# Mutating a minibinder against a two-component response regulator

The target is a two-component response regulator from Methanoregulaceae, possibly a single domain of it.

Target sequence: MSSARILIVEDDDVIASLLEWRVKKLGYEVCGKAANGPDALDLVQNEEPSLVLLDIGLPGTLDGIETARRIRKISKASVVFVTGYSQGEIIDRAKTTYPDGFILKPFGDDDLRVGIELALH

Starting binder sequence: SERYRRIAEEFKITEEELKQLAIAFAKRAKRLGGEDGERLLRQLRAIVAGFSEDVAIVVEEIIEEVLNQ

Every structure and binding effect here is a computer prediction, not a measurement.

## Binder helices 1 and 3 and their neighbours

Does the Y4M/K12E mutant enhance predicted binding to the target?

Result: No, it greatly reduces predicted binding, so the parent (the best design so far) stays. In the parent, Y4 in helix 1 rests on target V14, and loop residue K12 lies along target P106, F107 and G108. The mutant cannot be placed reliably. Glutamate may be unwelcome near the target's acidic D111, but neither mutation is tested alone.

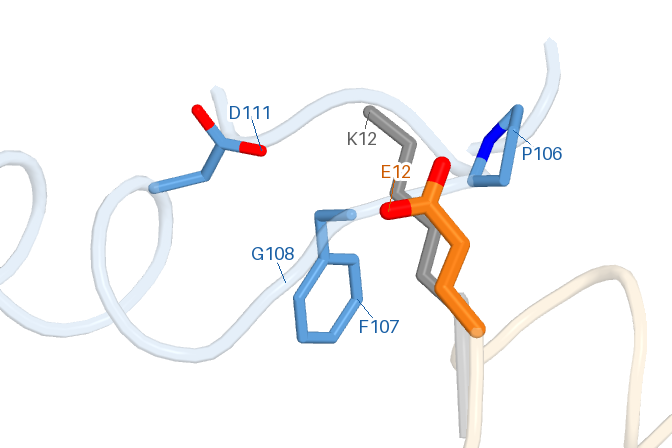
K12E beside target P106, F107, G108 and D111, with the old side chain gray, the new one orange and target residues blue. Only one of the repeated predictions is pictured each time, with dashes for its possible hydrogen bonds; the description keeps to bonds found in a majority of the models.

What is your verdict on R39N with Q43T: a help, a hindrance or neither for predicted binding?

Result: Neither, really, and the parent stays. In helix 3, N39 gives up arginine's salt bridge to target D13, while T43 touches target V14 as glutamine does. That bridge appears dispensable.

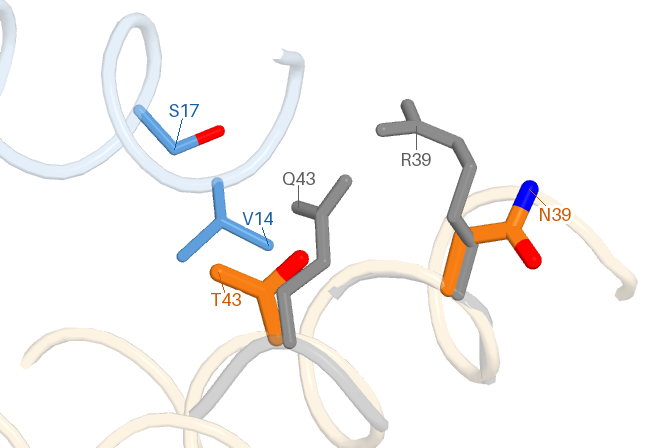
Q43T and R39N with target V14 and S17, the parent overlaid on the mutant's pose.

Put plainly, do F11Y and R28E help or harm predicted binding?

Result: They help greatly, and this mutant becomes the parent. Y11 in helix 1 keeps phenylalanine's seat among target I15, L18, L19, K105 and F107 and adds a hydrogen bond to K105. In helix 2, E28 loses arginine's hydrogen bond to target S17 but removes a positive charge near target K33, and binder Q43 now bonds to S17. Either mutation could account for the gain.

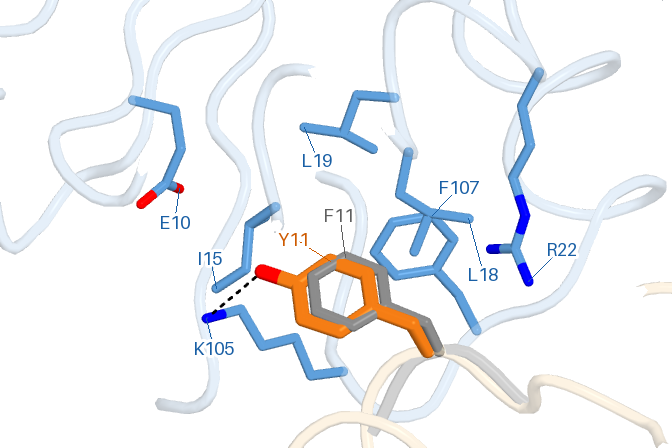
F11Y among target E10, I15, L18, L19, R22, K105 and F107.

## Around target V14 and W21

Is the Q20M/Q43K mutant expected to enhance binding?

Result: No, predicted binding falls sharply. M20 in helix 2 leans on target W21, which glutamine only grazes. K43 forms a salt bridge with target D13 but loses glutamine's hold on target S17 and V14. Binder L21 and A24 also leave W21, suggesting that helix 2 shifts unfavorably.

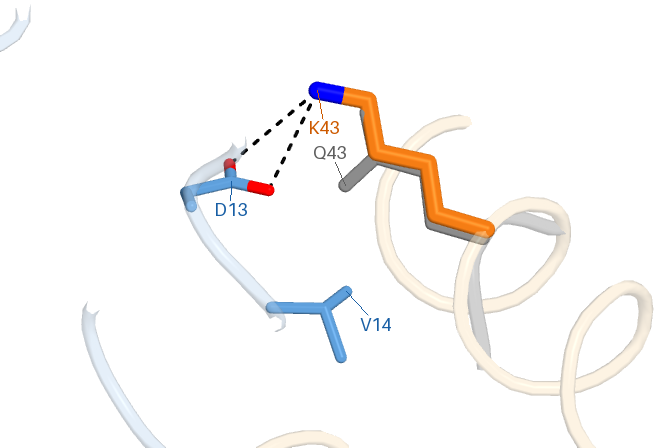
Q43K with target D13 and V14, the parent overlaid on the mutant's pose.

How would you judge Q20L with F25Y: a predicted help, hindrance or neither?

Result: A large hindrance in the prediction. L20 gains contact with target W21, but Y25, also in helix 2, trades phenylalanine's place against target S17 and W21 for V14. Binder Q43 loses its hydrogen bonds to target D13 and S17. Extra hydrophobic contact at position 20 apparently cannot offset this rearrangement.

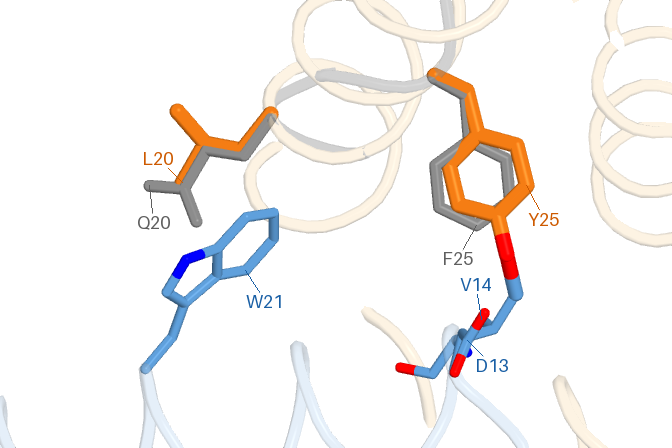
F25Y and Q20L with target D13, V14 and W21, the parent overlaid on the mutant's pose.

Do I13Q and A24G help or harm modelled binding?

Result: They harm it badly, and no dependable binding arrangement emerges. The parent's loop residue I13 covers target L18, and A24 touches target W21. Glutamine puts a polar group against a greasy surface, while glycine removes a methyl group and may loosen helix 2. Either could be responsible.

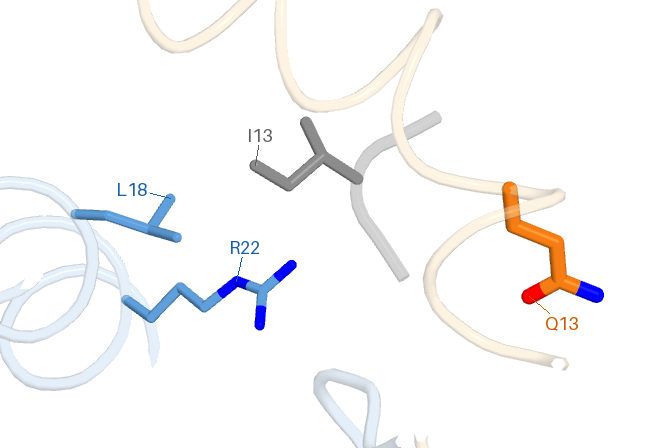
I13Q with target L18 and R22, the mutant overlaid on the parent's pose.

Does the E9L/I47T mutant strengthen predicted binding?

Result: No, it is predicted to bind far more weakly. Position 9 in helix 1 only brushes target P106 with either side chain. T47 in helix 3 still meets target V14, though threonine is a smaller, more polar partner than isoleucine. Binder Q43 also loses its hydrogen bond to target D13, but these changes do not clearly explain so large a drop.

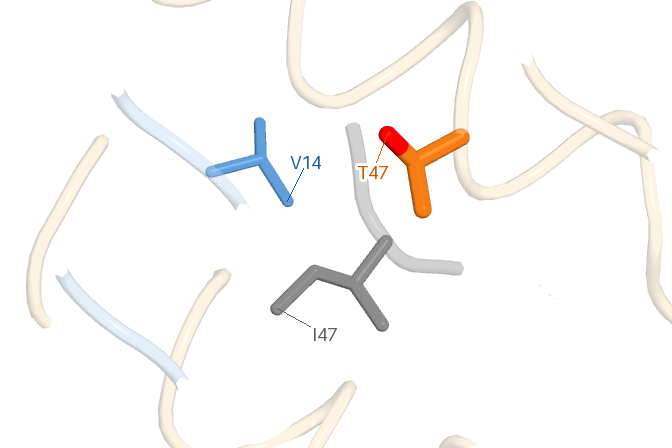
I47T beside target V14.

Are K12L and Q43L a help, a hindrance or neither for predicted binding?

Result: A major hindrance, as modelled. L12 preserves lysine's contacts with target P106, F107 and G108 but lacks its charge. L43 touches target D13 and V14 yet cannot make glutamine's hydrogen bonds to D13 and S17. The lost polar groups may matter, even though binder R39 regains its salt bridge to D13.

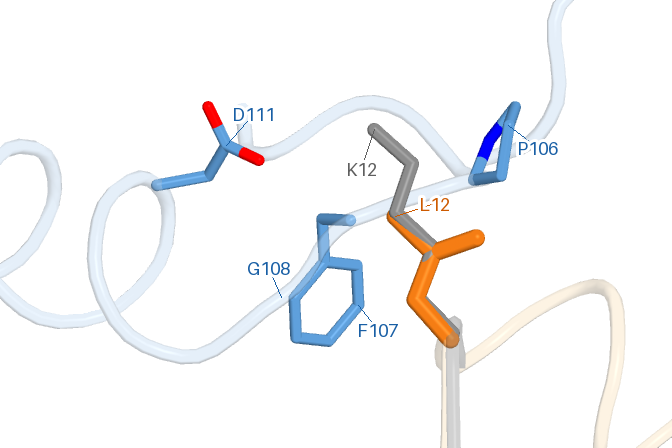
K12L beside target P106, F107, G108 and D111.

## Binder helix 2 and its surroundings

In plain terms, are R3Y and A24D expected to help or harm binding?

Result: They help predicted binding, and this mutant becomes the parent. Y3 in helix 1 replaces arginine's salt bridge to target D12 with a hydrogen bond. D24 keeps alanine's contact with target W21, adds a hydrogen bond to it and forms a salt bridge with target K25. An acid suits a neighbouring indole NH and lysine, making D24 a plausible, though unisolated, source of the gain.

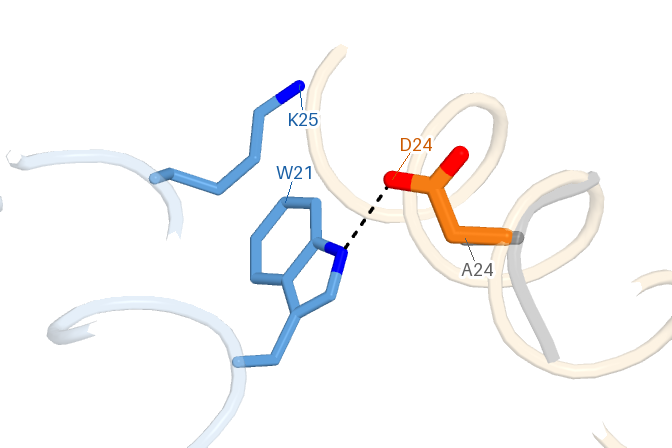
A24D with target W21 and K25.

Is binding predicted to improve in the Y4H/L21I mutant?

Result: No, predicted binding is essentially unaltered, and the parent stays. H4 lacks tyrosine's steady contact with target V14, while I21 in helix 2 meets target W21 just as leucine does. The contact from position 4 seems not to be essential.

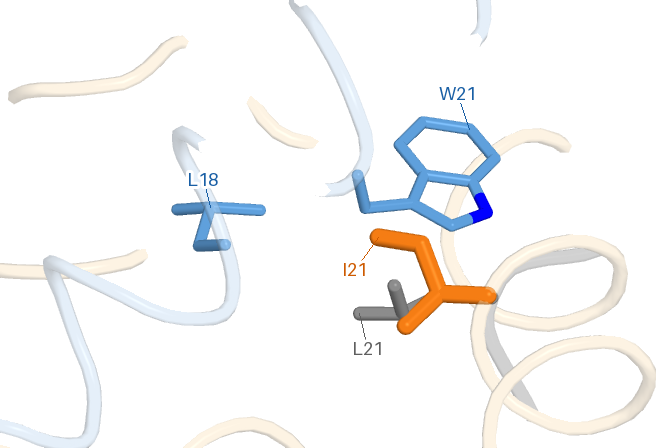
L21I with target L18 and W21.

What is your call on Q20Y with E28R: a predicted help, hindrance or neither?

Result: A strong hindrance to predicted binding. Y20 lies against target W21, as glutamine does in this parent. Unlike the unengaged glutamate, R28 makes a salt bridge to target D13 and a hydrogen bond to S17, but it returns positive charge near target K33. Binder L21 also leaves W21. Charge repulsion or bulk at position 20 may outweigh the new bonds.

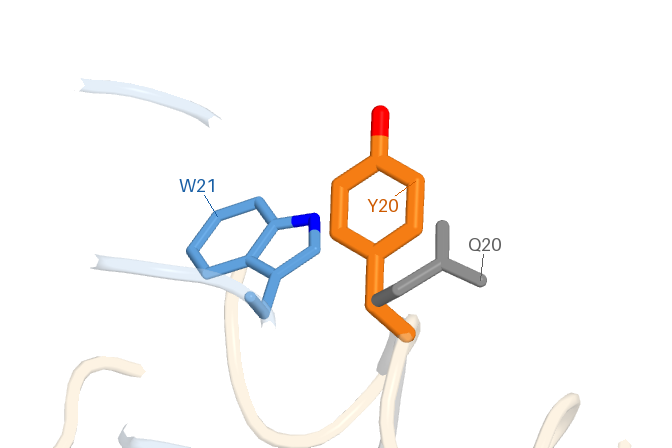
Q20Y with target W21, the parent overlaid on the mutant's pose.

Do Y4M and E17W help or harm computed binding?

Result: They harm it severely. M4 scarcely reaches target V14, which tyrosine covers. In helix 2, W17 contacts target L18 and R22 and hydrogen-bonds to D109, removing a like-charge pairing there but sacrificing glutamate's salt bridge to R22. Binder Y11 and I13 both lose target L18, so the large ring may be displacing useful contacts.

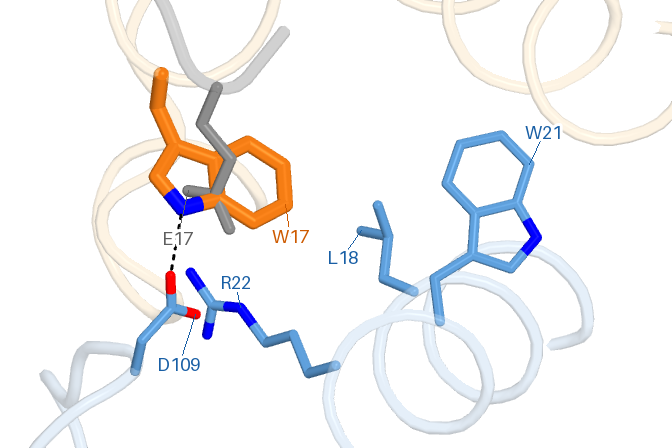
E17W among target L18, W21, R22 and D109.

Does the F25M/Q43L mutant enhance modelled binding?

Result: No, modelled binding drops steeply. M25 fails to hold phenylalanine's place against target S17 and W21. L43 loses the hydrogen bonds to target D13 and S17 and only skims D13 and V14. Binder A46 also leaves V14, suggesting that this side of the interface loosens.

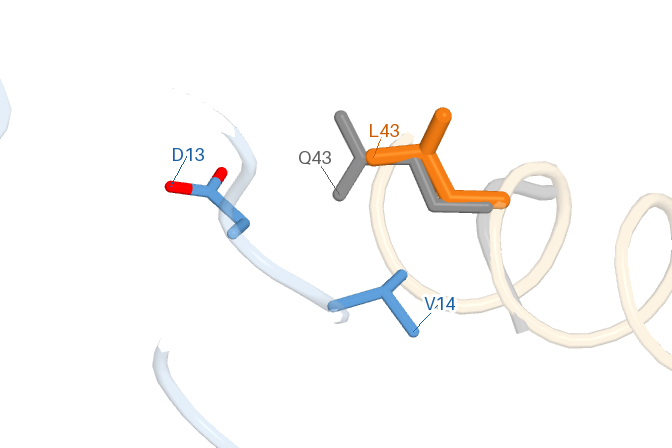
Q43L with target D13 and V14, the parent overlaid on the mutant's pose.

## Target loop K105–G108 and the helix beside it

Would you rate E10F with F25V a help, a hindrance or neither for predicted binding?

Result: A hindrance, the prediction says. F10 in helix 1 retains contact with target K105 and the backbone hydrogen bond to target F107, but loses glutamate's salt bridge to K105. V25 touches target V14 instead of S17 and W21. As with tyrosine and methionine, losing phenylalanine's placement may be costly.

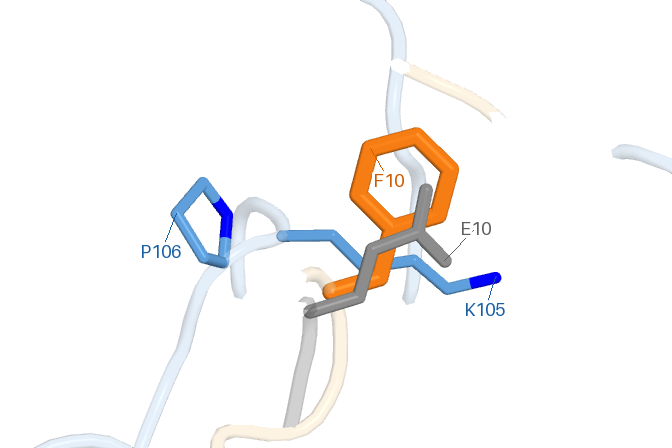
E10F with target K105 and P106.

Simply put, do Y11R and E17D help or harm predicted binding?

Result: They do great harm, leaving the modelled complex uncertain. Arginine brings a charge to Y11's largely hydrophobic pocket, which is flanked by the target's positive R22 and K105. Aspartate shortens the side chain that bridges to R22. The pocket mismatch is the likelier cause, though it is not tested alone.

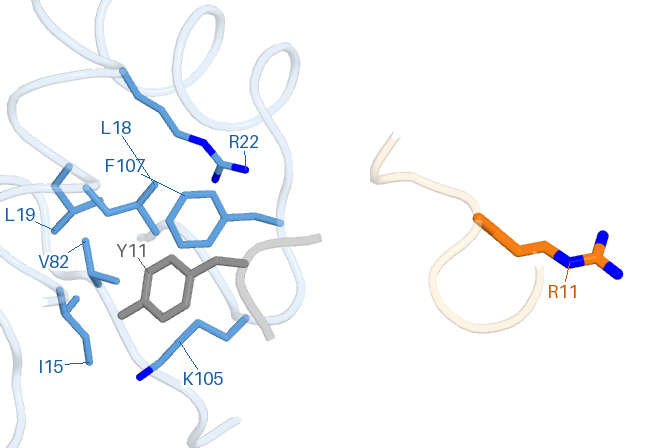
Y11R among target I15, L18, L19, R22, V82, K105 and F107, the mutant overlaid on the parent's pose.

Is the Y4L/E9M mutant expected to bind more tightly?

Result: No, predicted binding is much weaker. L4 loses tyrosine's contact with target V14, as does binder Q43, and M9 remains marginal at target P106. Since H4 loses the same contact without apparent cost, the contacts leave this drop largely unexplained.

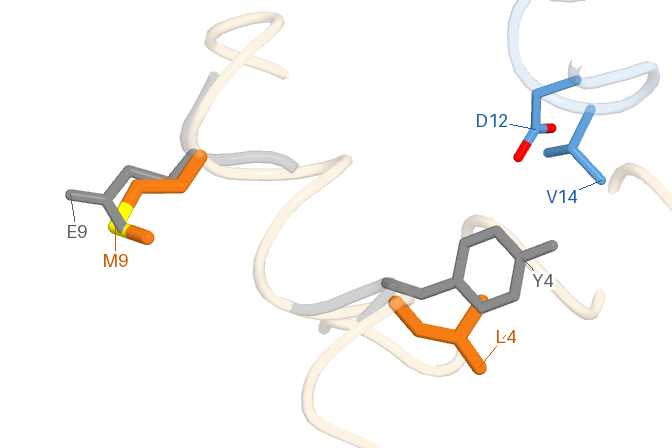
Y4L and E9M with target D12 and V14.

What is your verdict on Y11V with K12D: a predicted help, hindrance or neither?

Result: A large predicted hindrance. V11 reaches target L18 and F107 but no longer I15, L19 or K105, probably leaving the pocket underfilled. Binder D12 makes backbone hydrogen bonds with target R22 and F107, yet loses G108 and reverses lysine's charge near an acidic stretch. Binder E10 also loses its backbone bond to F107.

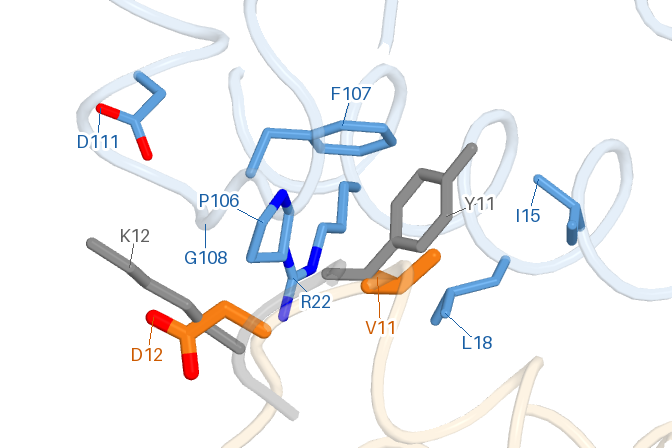
Y11V and K12D with target I15, L18, R22, P106, F107, G108 and D111.

Do E10N and Q43K help or harm expected binding?

Result: Neither, really, in the prediction, so the parent stays. N10 loses the salt bridge to target K105 but keeps the backbone bond to F107. K43 bridges to target D13 and, despite nearing target K33, retains V14 and S17. This hints that the earlier Q20M/Q43K loss owes more to methionine or the pairing, although the parents differ.

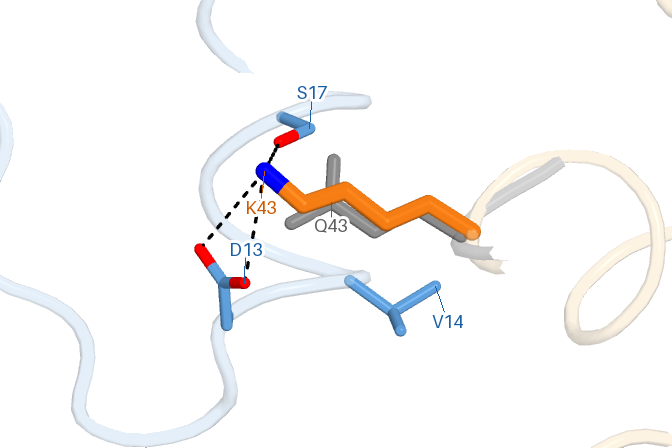
Q43K with target D13, V14 and S17.

Does the I13H/Q43W mutant enhance predicted binding?

Result: No, predicted binding falls heavily, and the mutant has no trustworthy placement. Histidine replaces I13's hydrophobic contact with target L18 with a more polar ring. Tryptophan may be too bulky for the site where Q43 bonds to target D13 and S17. Their effects cannot be separated.

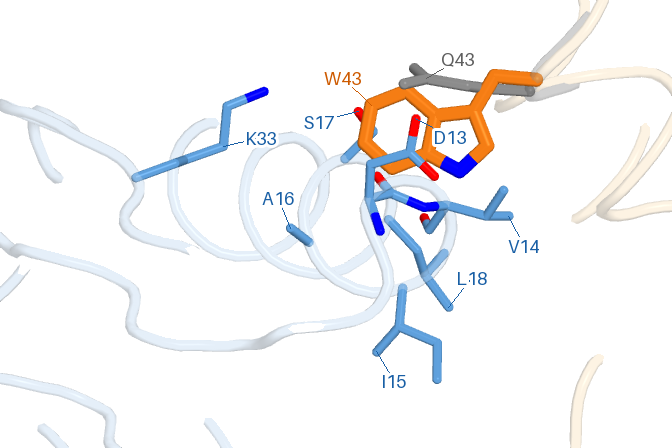
Q43W with target D13, V14, I15, A16, S17, L18 and K33, the mutant overlaid on the parent's pose.

## The whole interface

The best design carries R3Y, F11Y, A24D and R28E. It is predicted to bind far better than the starting binder, with a confidently modelled interface.

Final binder sequence: SEYYRRIAEEYKITEEELKQLAIDFAKEAKRLGGEDGERLLRQLRAIVAGFSEDVAIVVEEIIEEVLNQ

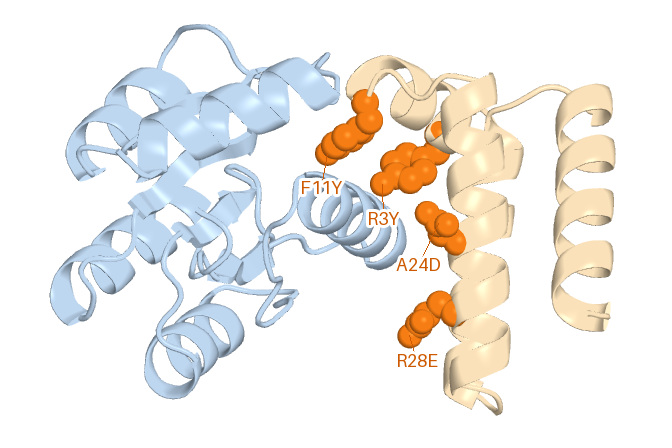
The final complex, with the target pale blue, the binder pale orange and side chains that differ from the start as orange spheres.

Because the mutations come in pairs, each position's preference is an inference. The predictions favor an aromatic residue at binder position 11, filling the pocket of target I15, L18, L19, K105 and F107. Tyrosine serves well, although its added hydrogen bond to K105 is absent from the final model. Beside it, they favor I13 over target L18, K12 along target P106–G108, and a backbone bond from position 10 to target F107, where the side chain's salt bridge seems optional.

On helix 2, the predictions favor E17 paired with target R22, an acid at 24 for target W21 and K25, and glutamate over arginine at 28. Target W21 is best served by Q20, leucine or isoleucine at 21, and F25. On helix 3, they favor a polar residue at 43 (glutamine, with threonine and lysine tolerated in some pairings) near target D13 and S17, and I47 against target V14.

Changes to avoid, on these predictions, are small or charged residues at 11, loss of lysine at 12, polar residues at 13, tryptophan at 17, replacement of F25, and hydrophobic substitutions at 20 or 43. Leucine and methionine at 4 or 9 also appear only in mutants predicted to bind worse, for reasons that remain unclear.